# Nanobody mutations against a Saprospirales glyoxalase

The target is a glyoxalase from a Saprospirales bacterium.

Target sequence: MIRKETIAALRPDIPSIKRLESMTDIEKFQNDVIRPILKYQHDVIVGYAISKAVNRNSKFPNLIAIEKERYLDKVTLKDSKIKQELNGMVLGLMTVEEMNKYLAIESEYKRRINTMIRERIVSTF

Starting nanobody, numbered sequentially rather than by an antibody scheme: QVQLQESGGGLVQAGGSLRLSCAVSGISHIFVLSYWYRQAPGKQRELVAIIVLIVLQYYADSAKGRFTISRDNTKNTVYLQMDNLKPEDTAVYYCNAQRNRKDYWGQGTQVTVSS

The two are predicted to dock like this:
Amino acid sequence: MIRKETIAALRPDIPSIKRLESMTDIEKFQNDVIRPILKYQHDVIVGYAISKAVNRNSKFPNLIAIEKERYLDKVTLKDSKIKQELNGMVLGLMTVEEMNKYLAIESEYKRRINTMIRERIVSTF
Amino acid sequence: QVQLQESGGGLVQAGGSLRLSCAVSGISHIFVLSYWYRQAPGKQRELVAIIVLIVLQYYADSAKGRFTISRDNTKNTVYLQMDNLKPEDTAVYYCNAQRNRKDYWGQGTQVTVSS
């Protein structure tokens, strides 16, 4: 099975996405590519981030949700190595064509991916 | 509705063993963080063990070397194996997990260790 077909086949449906005719190309790429990859990668992304937080601070699991969120924002997701590895979990599941679109406006897509990763992790606690 | 249900508690003599189960229903994917807590009469609820995914485990000092937390994702169930039980382990044991800033708790299972 060729990689492009495998990548397309693993992507889950996201029924909650509202598809508007007024969506920009950026919003369309977010909804068609980034959000399905994030959903597919959910366990890997969240498990990695939470394991990193617990390994650095063994009291992390005992924090209330707002304090976990603060620690994530101020410590875990400030670590450049952790951020790059999390981004790689998303970028690595793009097709070549999708990577070309990503690279064309890389800074904007990277910021959006970082925000969506953060929100996904926060949703688990 | 998401539900957590503990089972496996009971009466056991000191030195004995029990295995607690926490069955999770009403959700299509697993919790990343799952916990066992216990509460003895007149005391505050205290952490016993944590599991992150299926391979990373953390224990309170009172549980280390005697208790083992594990998870079976195919059954969506979290376990606490308790060995070499002591009267001080007598408590109601609760499983706990978090998602979307909500805490989910089971109703608890009584563990009583006689001397």
């Amino acid at each position: 099975m060729i990689r492009k077909e495998t990548i397309a086949a693993l992507r889950p449906d996201i029924p909650s996405i509202k598809r508007l005719e007024s969506m920009t190309d950026i919003e369309k790429f977010q909804n068609d590519v980034i959000r399905p990859i994030l959903k597919y990668q959910h366990d890997v992304i969240v498990g990695y981030a939470i394991s990193k937080a617990v390994n650095r601070n063994s009291k992390f699991p005992n924090l209330i949700a707002i304090e976990k969120e603060r620690y994530l924002d101020k410590v875990t997701l400030k670590d450049s190595k952790i951020k790059q590895e999390l981004n790689g979990m998303v970028l690595g599941l793009m097709t070549v064509e999708e990577m070309n679109k990503y690279l064309a406006i890389e800074s904007e897509y990277k910021r959006r991916i970082n925000t969506m990763i953060r929100e996904r992790i926060v949703s688990t606690f | 509705q998401v539900q957590l249900q503990e089972s496996g508690g009971g009466l056991v003599q000191a030195g004995g063993s029990l295995r607690l189960s926490c069955a999770v229903s009403g959700i299509s994917h697993i919790f990343v963080l799952s916990y066992w807590y216990r509460q003895a009469p007149g005391k505050q609820r205290e952490l016993v063990a944590i599991i992150v995914l299926i391979v990373l485990q953390y224990y309170a000092d009172s549980a280390k070397g005697r208790f083992t937390i594990s998870r079976d994702n195919t059954k969506n169930t979290v376990y606490l194996q308790m060995d070499n039980l002591k009267p001080e382990d007598t408590a109601v044991y609760y499983c706990n997990a978090q998602r979307n800033r909500k805490d989910y708790w089971g109703q608890g299972t009584q563990v009583t260790v006689s001397s």

All structures and binding outcomes here come from computational prediction, not from measurement.

## 1. Tyr35Asn and Val52Thr

It seems from the prediction that the Tyr35Asn, Val52Thr candidate binds less strongly than the parent sequence, here the starting nanobody. In the parent, Tyr35 of CDR1 hydrogen-bonds to the target's Lys68 and Pro61 backbone, while Val52 of CDR2 rests against target Ile50. Asparagine has less reach and threonine is more polar, so either could be responsible. The candidate cannot be placed reliably, and both mutations are dropped.

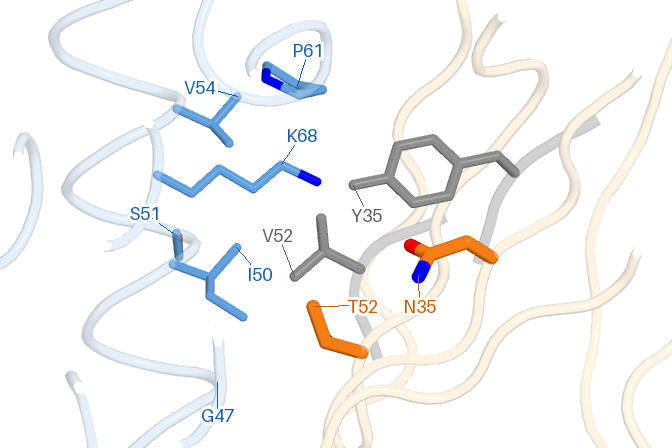
Tyr35Asn and Val52Thr near target Ile50, Pro61 and Lys68, with old side chains in gray, new ones in orange and target residues in blue. In every panel, a dashed line is a polar contact in that particular model; the text follows the consensus of the predictions, so the two can differ.

## 2. Leu53Gly and Tyr58Ile

With Leu53Gly and Tyr58Ile applied in CDR2, predicted binding is greatly enhanced. Position 53 only grazes the target before and after. Tyr58 lay against target Val54, whereas Ile58 meets target Ile50 and Ser51 as the nanobody settles into a different pose. The binder's Tyr35 loses its bond to the Pro61 backbone, but framework Tyr37 now hydrogen-bonds to that backbone and to target Lys68.

Smaller side chains may permit a better fit against the helix, though neither mutation can be credited alone. This candidate becomes the parent.

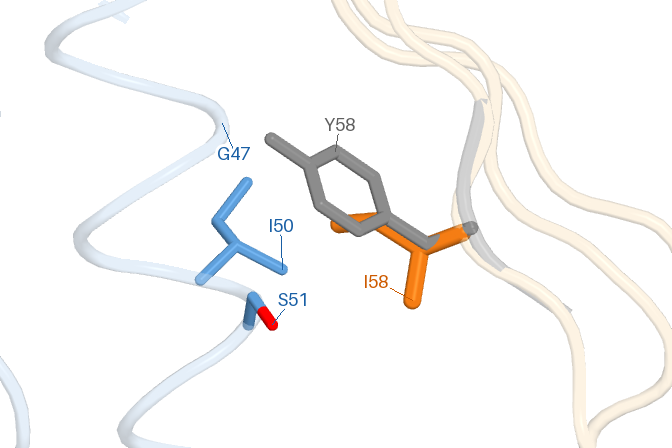
Tyr58Ile beside target Gly47, Ile50 and Ser51, with the old binder laid onto the new pose.

## 3. Leu56Phe and Asp103Pro

Upon Leu56Phe and Asp103Pro, the complex is predicted to form far less readily. In CDR2, Phe56 keeps leucine's contact with target Gly47 and adds Ser51. In CDR3, Asp103 touched target Ile64 and Ala65 and hydrogen-bonded to the Ala65 backbone. Proline has no polar side chain and makes no lasting contact, which plausibly outweighs any gain at position 56. The parent is kept.

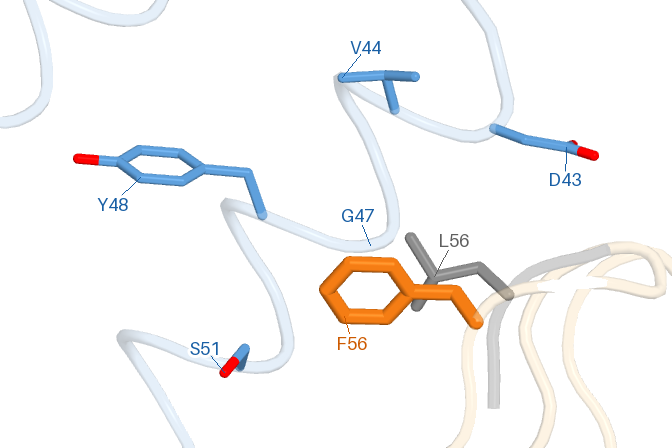
Leu56Phe near target Val44, Gly47 and Ser51.

## 4. Arg101Asn and Asp103Ser

Arg101Asn with Asp103Ser is likely, by prediction, to be highly detrimental to binding. The parent's Arg101 forms a salt bridge with target Glu69, leans on Ile66 and pairs its backbone with that of Phe125. The mutations remove both this charge and the Asp103 carboxylate, perhaps loosening CDR3 at two points. No dependable pose emerges to confirm this, and neither is retained.

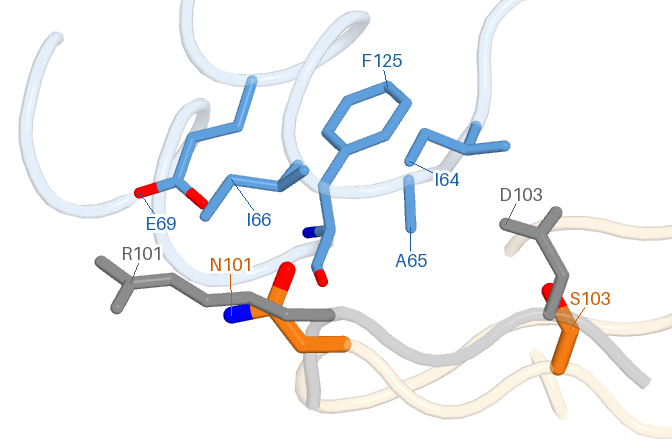
Arg101Asn and Asp103Ser near target Ile64, Ala65, Ile66, Glu69 and Phe125.

## 5. Ile54Asp and Asn100Gly

Given Ile54Asp and Asn100Gly, the candidate is expected to surpass the parent in binding. Position 54 in CDR2 still only brushes target Asp43. Position 100 in CDR3 keeps its backbone hydrogen bond to target Phe125, which needs no side chain. Elsewhere, the binder's Gln98 gains a bond to target Lys68, and its Asp103 loses packing against Ala65. These small changes do not clearly explain the gain. Both mutations enter the parent.

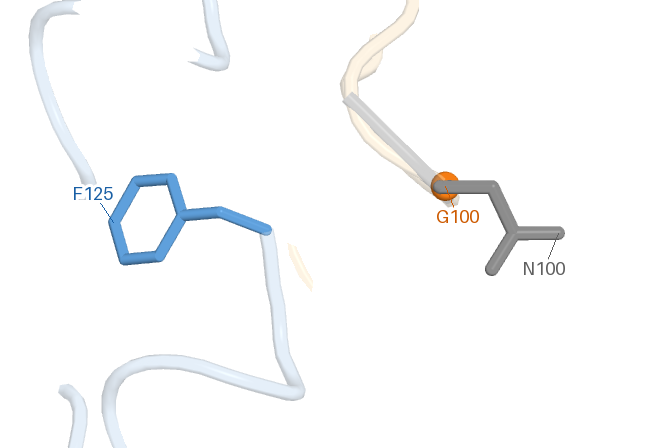
Asn100Gly beside target Phe125.

## 6. Leu56Phe

The Leu56Phe candidate appears in the model to bind more strongly than the parent. Leucine touched target Gly47, while phenylalanine covers both Gly47 and Val44. Glycine leaves an opening on a helix surface that a flat ring can fill, and this apparently outweighs the binder's Gln98 losing contact with target Lys68. The result also points to Asp103Pro as the liability in candidate 3, although the parent then was different. Phe56 is carried forward.

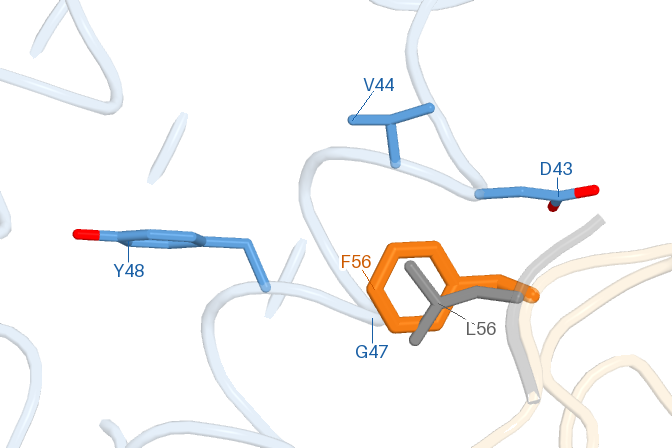
Leu56Phe beside target Asp43, Val44, Gly47 and Tyr48.

## 7. Arg101Val

With Arg101Val applied, modelled binding is reduced. Valine preserves the contact with target Ile66 and the backbone bond to Phe125, but cannot form the salt bridge with Glu69. As this is the only contact lost, the charge pair probably matters. Arg101 stays.

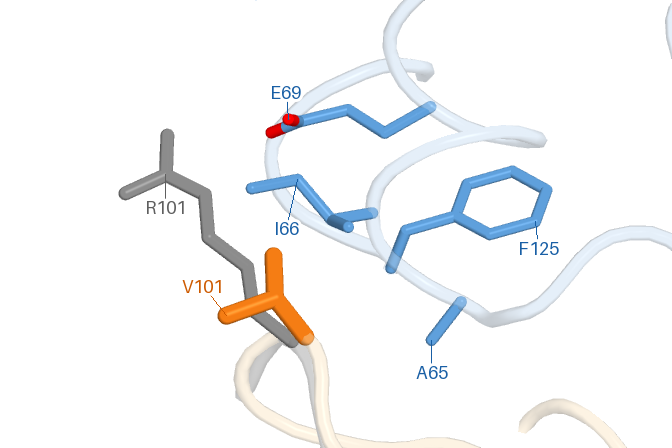
Arg101Val near target Ile66, Glu69 and Phe125.

## 8. Phe56Asp and Asp103Arg

After Phe56Asp and Asp103Arg, the predicted complex forms much less readily. The ring that covered target Val44 and Gly47 becomes a carboxylate, which could be repelled by target Asp43. Arginine reverses the charge at position 103, near target Lys68. Either could be costly, but with no trustworthy pose these remain conjectures. The parent is unchanged.

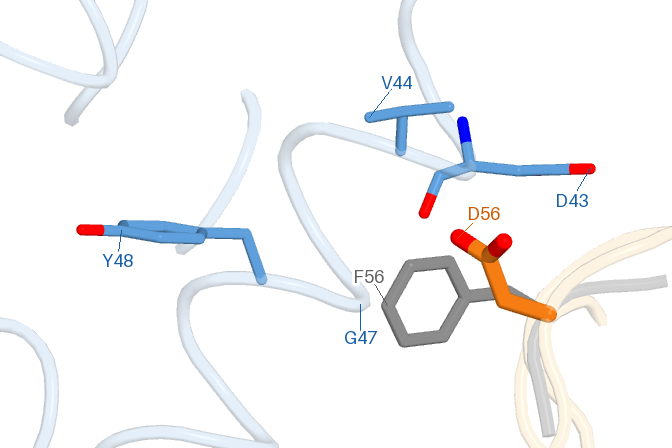
Phe56Asp near target Asp43, Val44 and Gly47, with the variant laid onto the earlier design's pose.

## 9. Phe56Gln

Phe56Gln is predicted to be very detrimental to binding. Glutamine leaves target Val44 and Gly47 and hydrogen-bonds to Ser51 and Asn55 instead. The nanobody moves, its Val32 and Leu33 lose target Thr124, and its Tyr37 loses the bond to the Pro61 backbone. New hydrogen bonds seem a poor exchange for nonpolar packing that helps set the pose, so Phe56 stays.

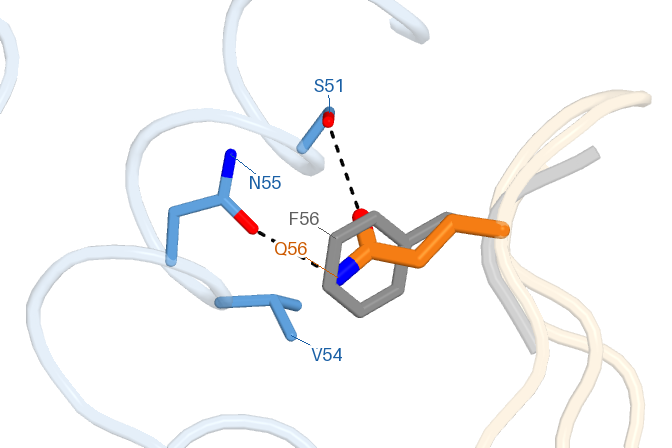
Phe56Gln near target Ser51, Val54 and Asn55, with the old binder laid onto the new pose.

## 10. Tyr35Ala and Gly53Val

Given Tyr35Ala and Gly53Val, the candidate is expected to fall far short of the parent in binding. Tyr35 both packed against and hydrogen-bonded to target Lys68, whereas alanine makes no stable contact. The binder's Tyr37 also loses its bond to that lysine. Val53 presses on target Asp43, which glycine hardly touched. Releasing the lysine and crowding the aspartate may both contribute, and the pair is discarded.

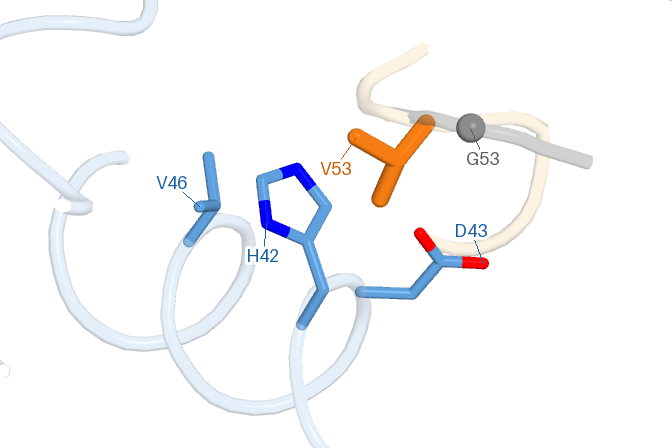
Gly53Val beside target His42, Asp43 and Val46.

## 11. Lys102Arg

It seems that the Lys102Arg candidate binds about as strongly as the parent in the model. Both residues at this CDR3 position are positively charged and only skim target Ala65, so little changes. The parent keeps Lys102.

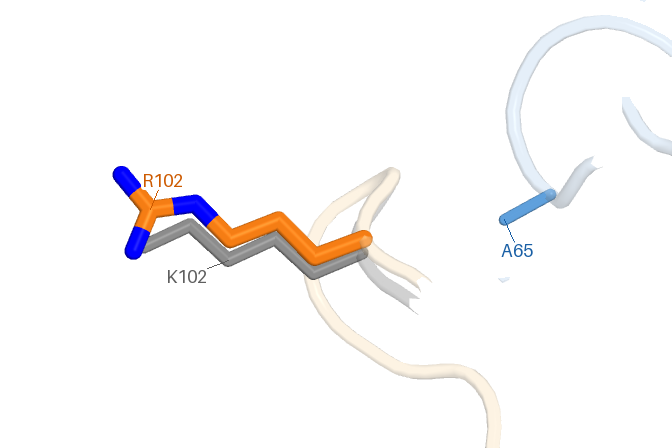
Lys102Arg beside target Ala65.

## 12. Lys102Val and Asp103Trp

With Lys102Val and Asp103Trp applied, computed binding is sharply reduced. Val102 gives up only a marginal contact. Trp103 lies against target Lys68 and abandons aspartate's contacts with Ile64 and the Ala65 backbone. The binder's Tyr37 loses its bond to Lys68, and its Arg101 loses the backbone bond to Phe125. The bulky indole is the likelier cause, though it is not tested alone. Neither mutation is kept.

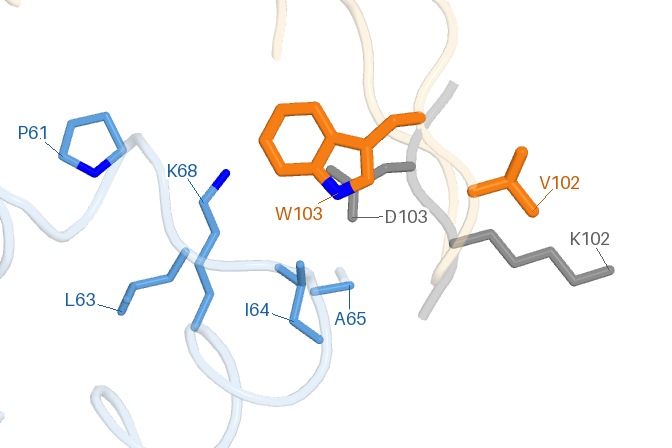
Asp103Trp and Lys102Val near target Ile64, Ala65 and Lys68.

## 13. Tyr35Phe and Val52Pro

Upon Tyr35Phe and Val52Pro, the modelled complex forms far less readily. Phe35 still rests on target Lys68 but lacks the hydroxyl that bonded to it. Val52 touched target Asp43, Val46 and Gly47, while proline retains only Gly47 and may distort CDR2. The two losses cannot be separated, and the parent stands.

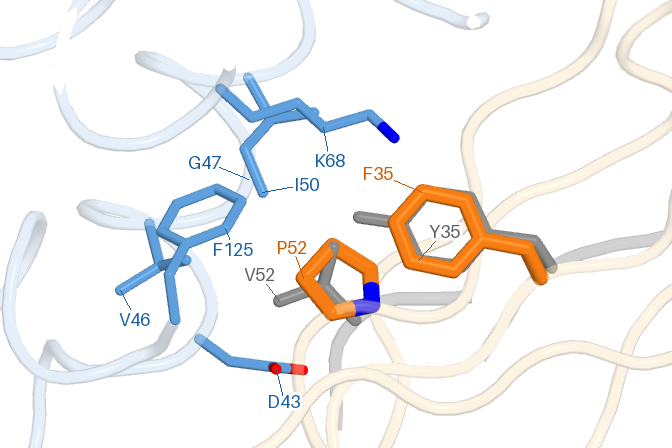
Val52Pro and Tyr35Phe near target Asp43, Val46, Gly47 and Lys68.

## 14. Val52Ala

Val52Ala is likely to be strongly detrimental to binding, according to the prediction. Alanine scarcely reaches target Asp43, Val46 and Gly47, against which valine fitted closely. A new contact between the binder's Leu33 and target Ile50 does not compensate. Two methyl groups thus appear to supply important packing, and Val52 stays.

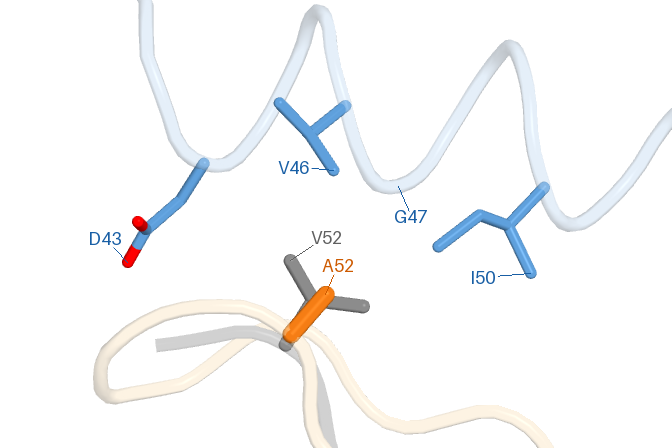
Val52Ala beside target Asp43, Val46, Gly47 and Ile50.

## 15. Gly53Tyr and Gly100Ile

Given Gly53Tyr and Gly100Ile, the candidate is expected to bind far more weakly than the parent. Ile100, like glycine in this parent, has little contact with target Phe125. Tyr53 adds packing against target His42 and Asp43 and a hydrogen bond to His42. However, the binder's Asp54 now sits close to the like-charged Asp43, and its framework Tyr37 and Arg45 lose bonds to target Lys68 and Asn62, respectively. Added bulk may disturb the wider interface, and both glycines are kept.

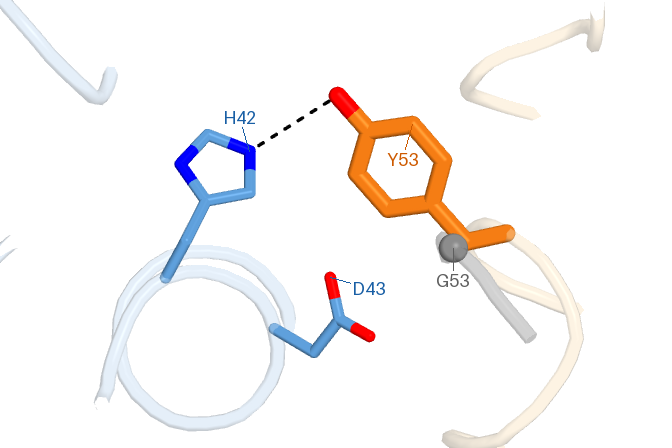
Gly53Tyr beside target His42 and Asp43.

## 16. Ile50Val and Gly53Asn

The Ile50Val, Gly53Asn candidate appears in the prediction to bind less strongly than the parent. Shortening the binder's Ile50 in CDR2 removes faint contacts with target Ile50 and Val54. Asn53 touches and hydrogen-bonds to target Asp43, but the binder's Asp54 loses its backbone bond to that residue. One bond may merely displace another, and the parent is retained.

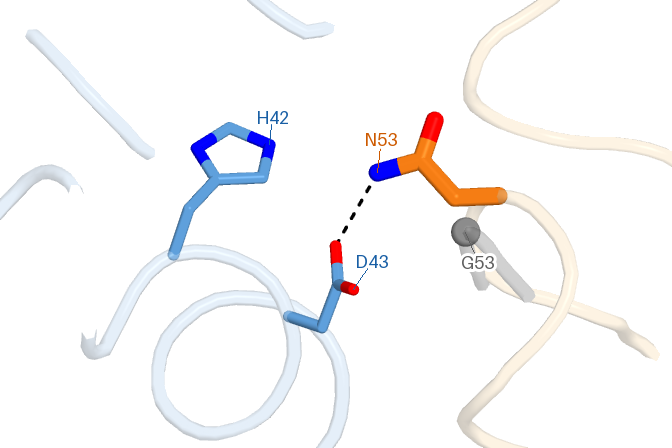
Gly53Asn beside target His42 and Asp43.

## What the predictions favor

The best design is candidate 6, which carries Leu53Gly, Ile54Asp, Leu56Phe, Tyr58Ile and Asn100Gly. It has a confidently modelled interface and is predicted to bind far better than the starting nanobody.

Final sequence: QVQLQESGGGLVQAGGSLRLSCAVSGISHIFVLSYWYRQAPGKQRELVAIIVGDVFQIYADSAKGRFTISRDNTKNTVYLQMDNLKPEDTAVYYCNAQRGRKDYWGQGTQVTVSS

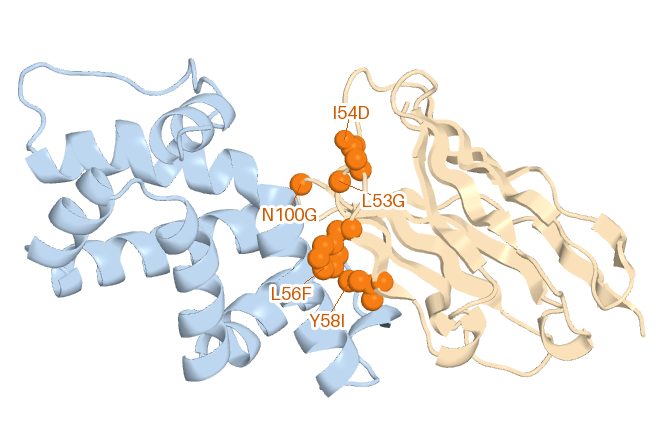
The final complex, with the target in pale blue, the binder in pale orange and side chains that differ from the start as orange spheres.

Along the target helix from Asp43 to Ser51, the predictions favor well-fitted nonpolar side chains in CDR2: valine at 52, phenylalanine at 56 and isoleucine at 58. Single mutations support the first two, while Ile58 arrives only with Gly53. Every candidate that restores a side chain at 53 fares worse, though each carries a second mutation.

From target Pro61 to Glu69, they favor specific polar partners. The binder's Tyr35 and Tyr37 hold Lys68, its Arg101 pairs with Glu69, and its Asp103 bonds to the Ala65 backbone. Of these, only Arg101 is tested alone. At the target's C-terminus, the binder's Val32 and Leu33 cover Thr124, and the CDR3 backbone bonds to Phe125.

The changes to avoid are shrinking position 52, making 56 polar and removing the positive charge at 101, and probably also enlarging 53 or replacing Tyr35 or Asp103.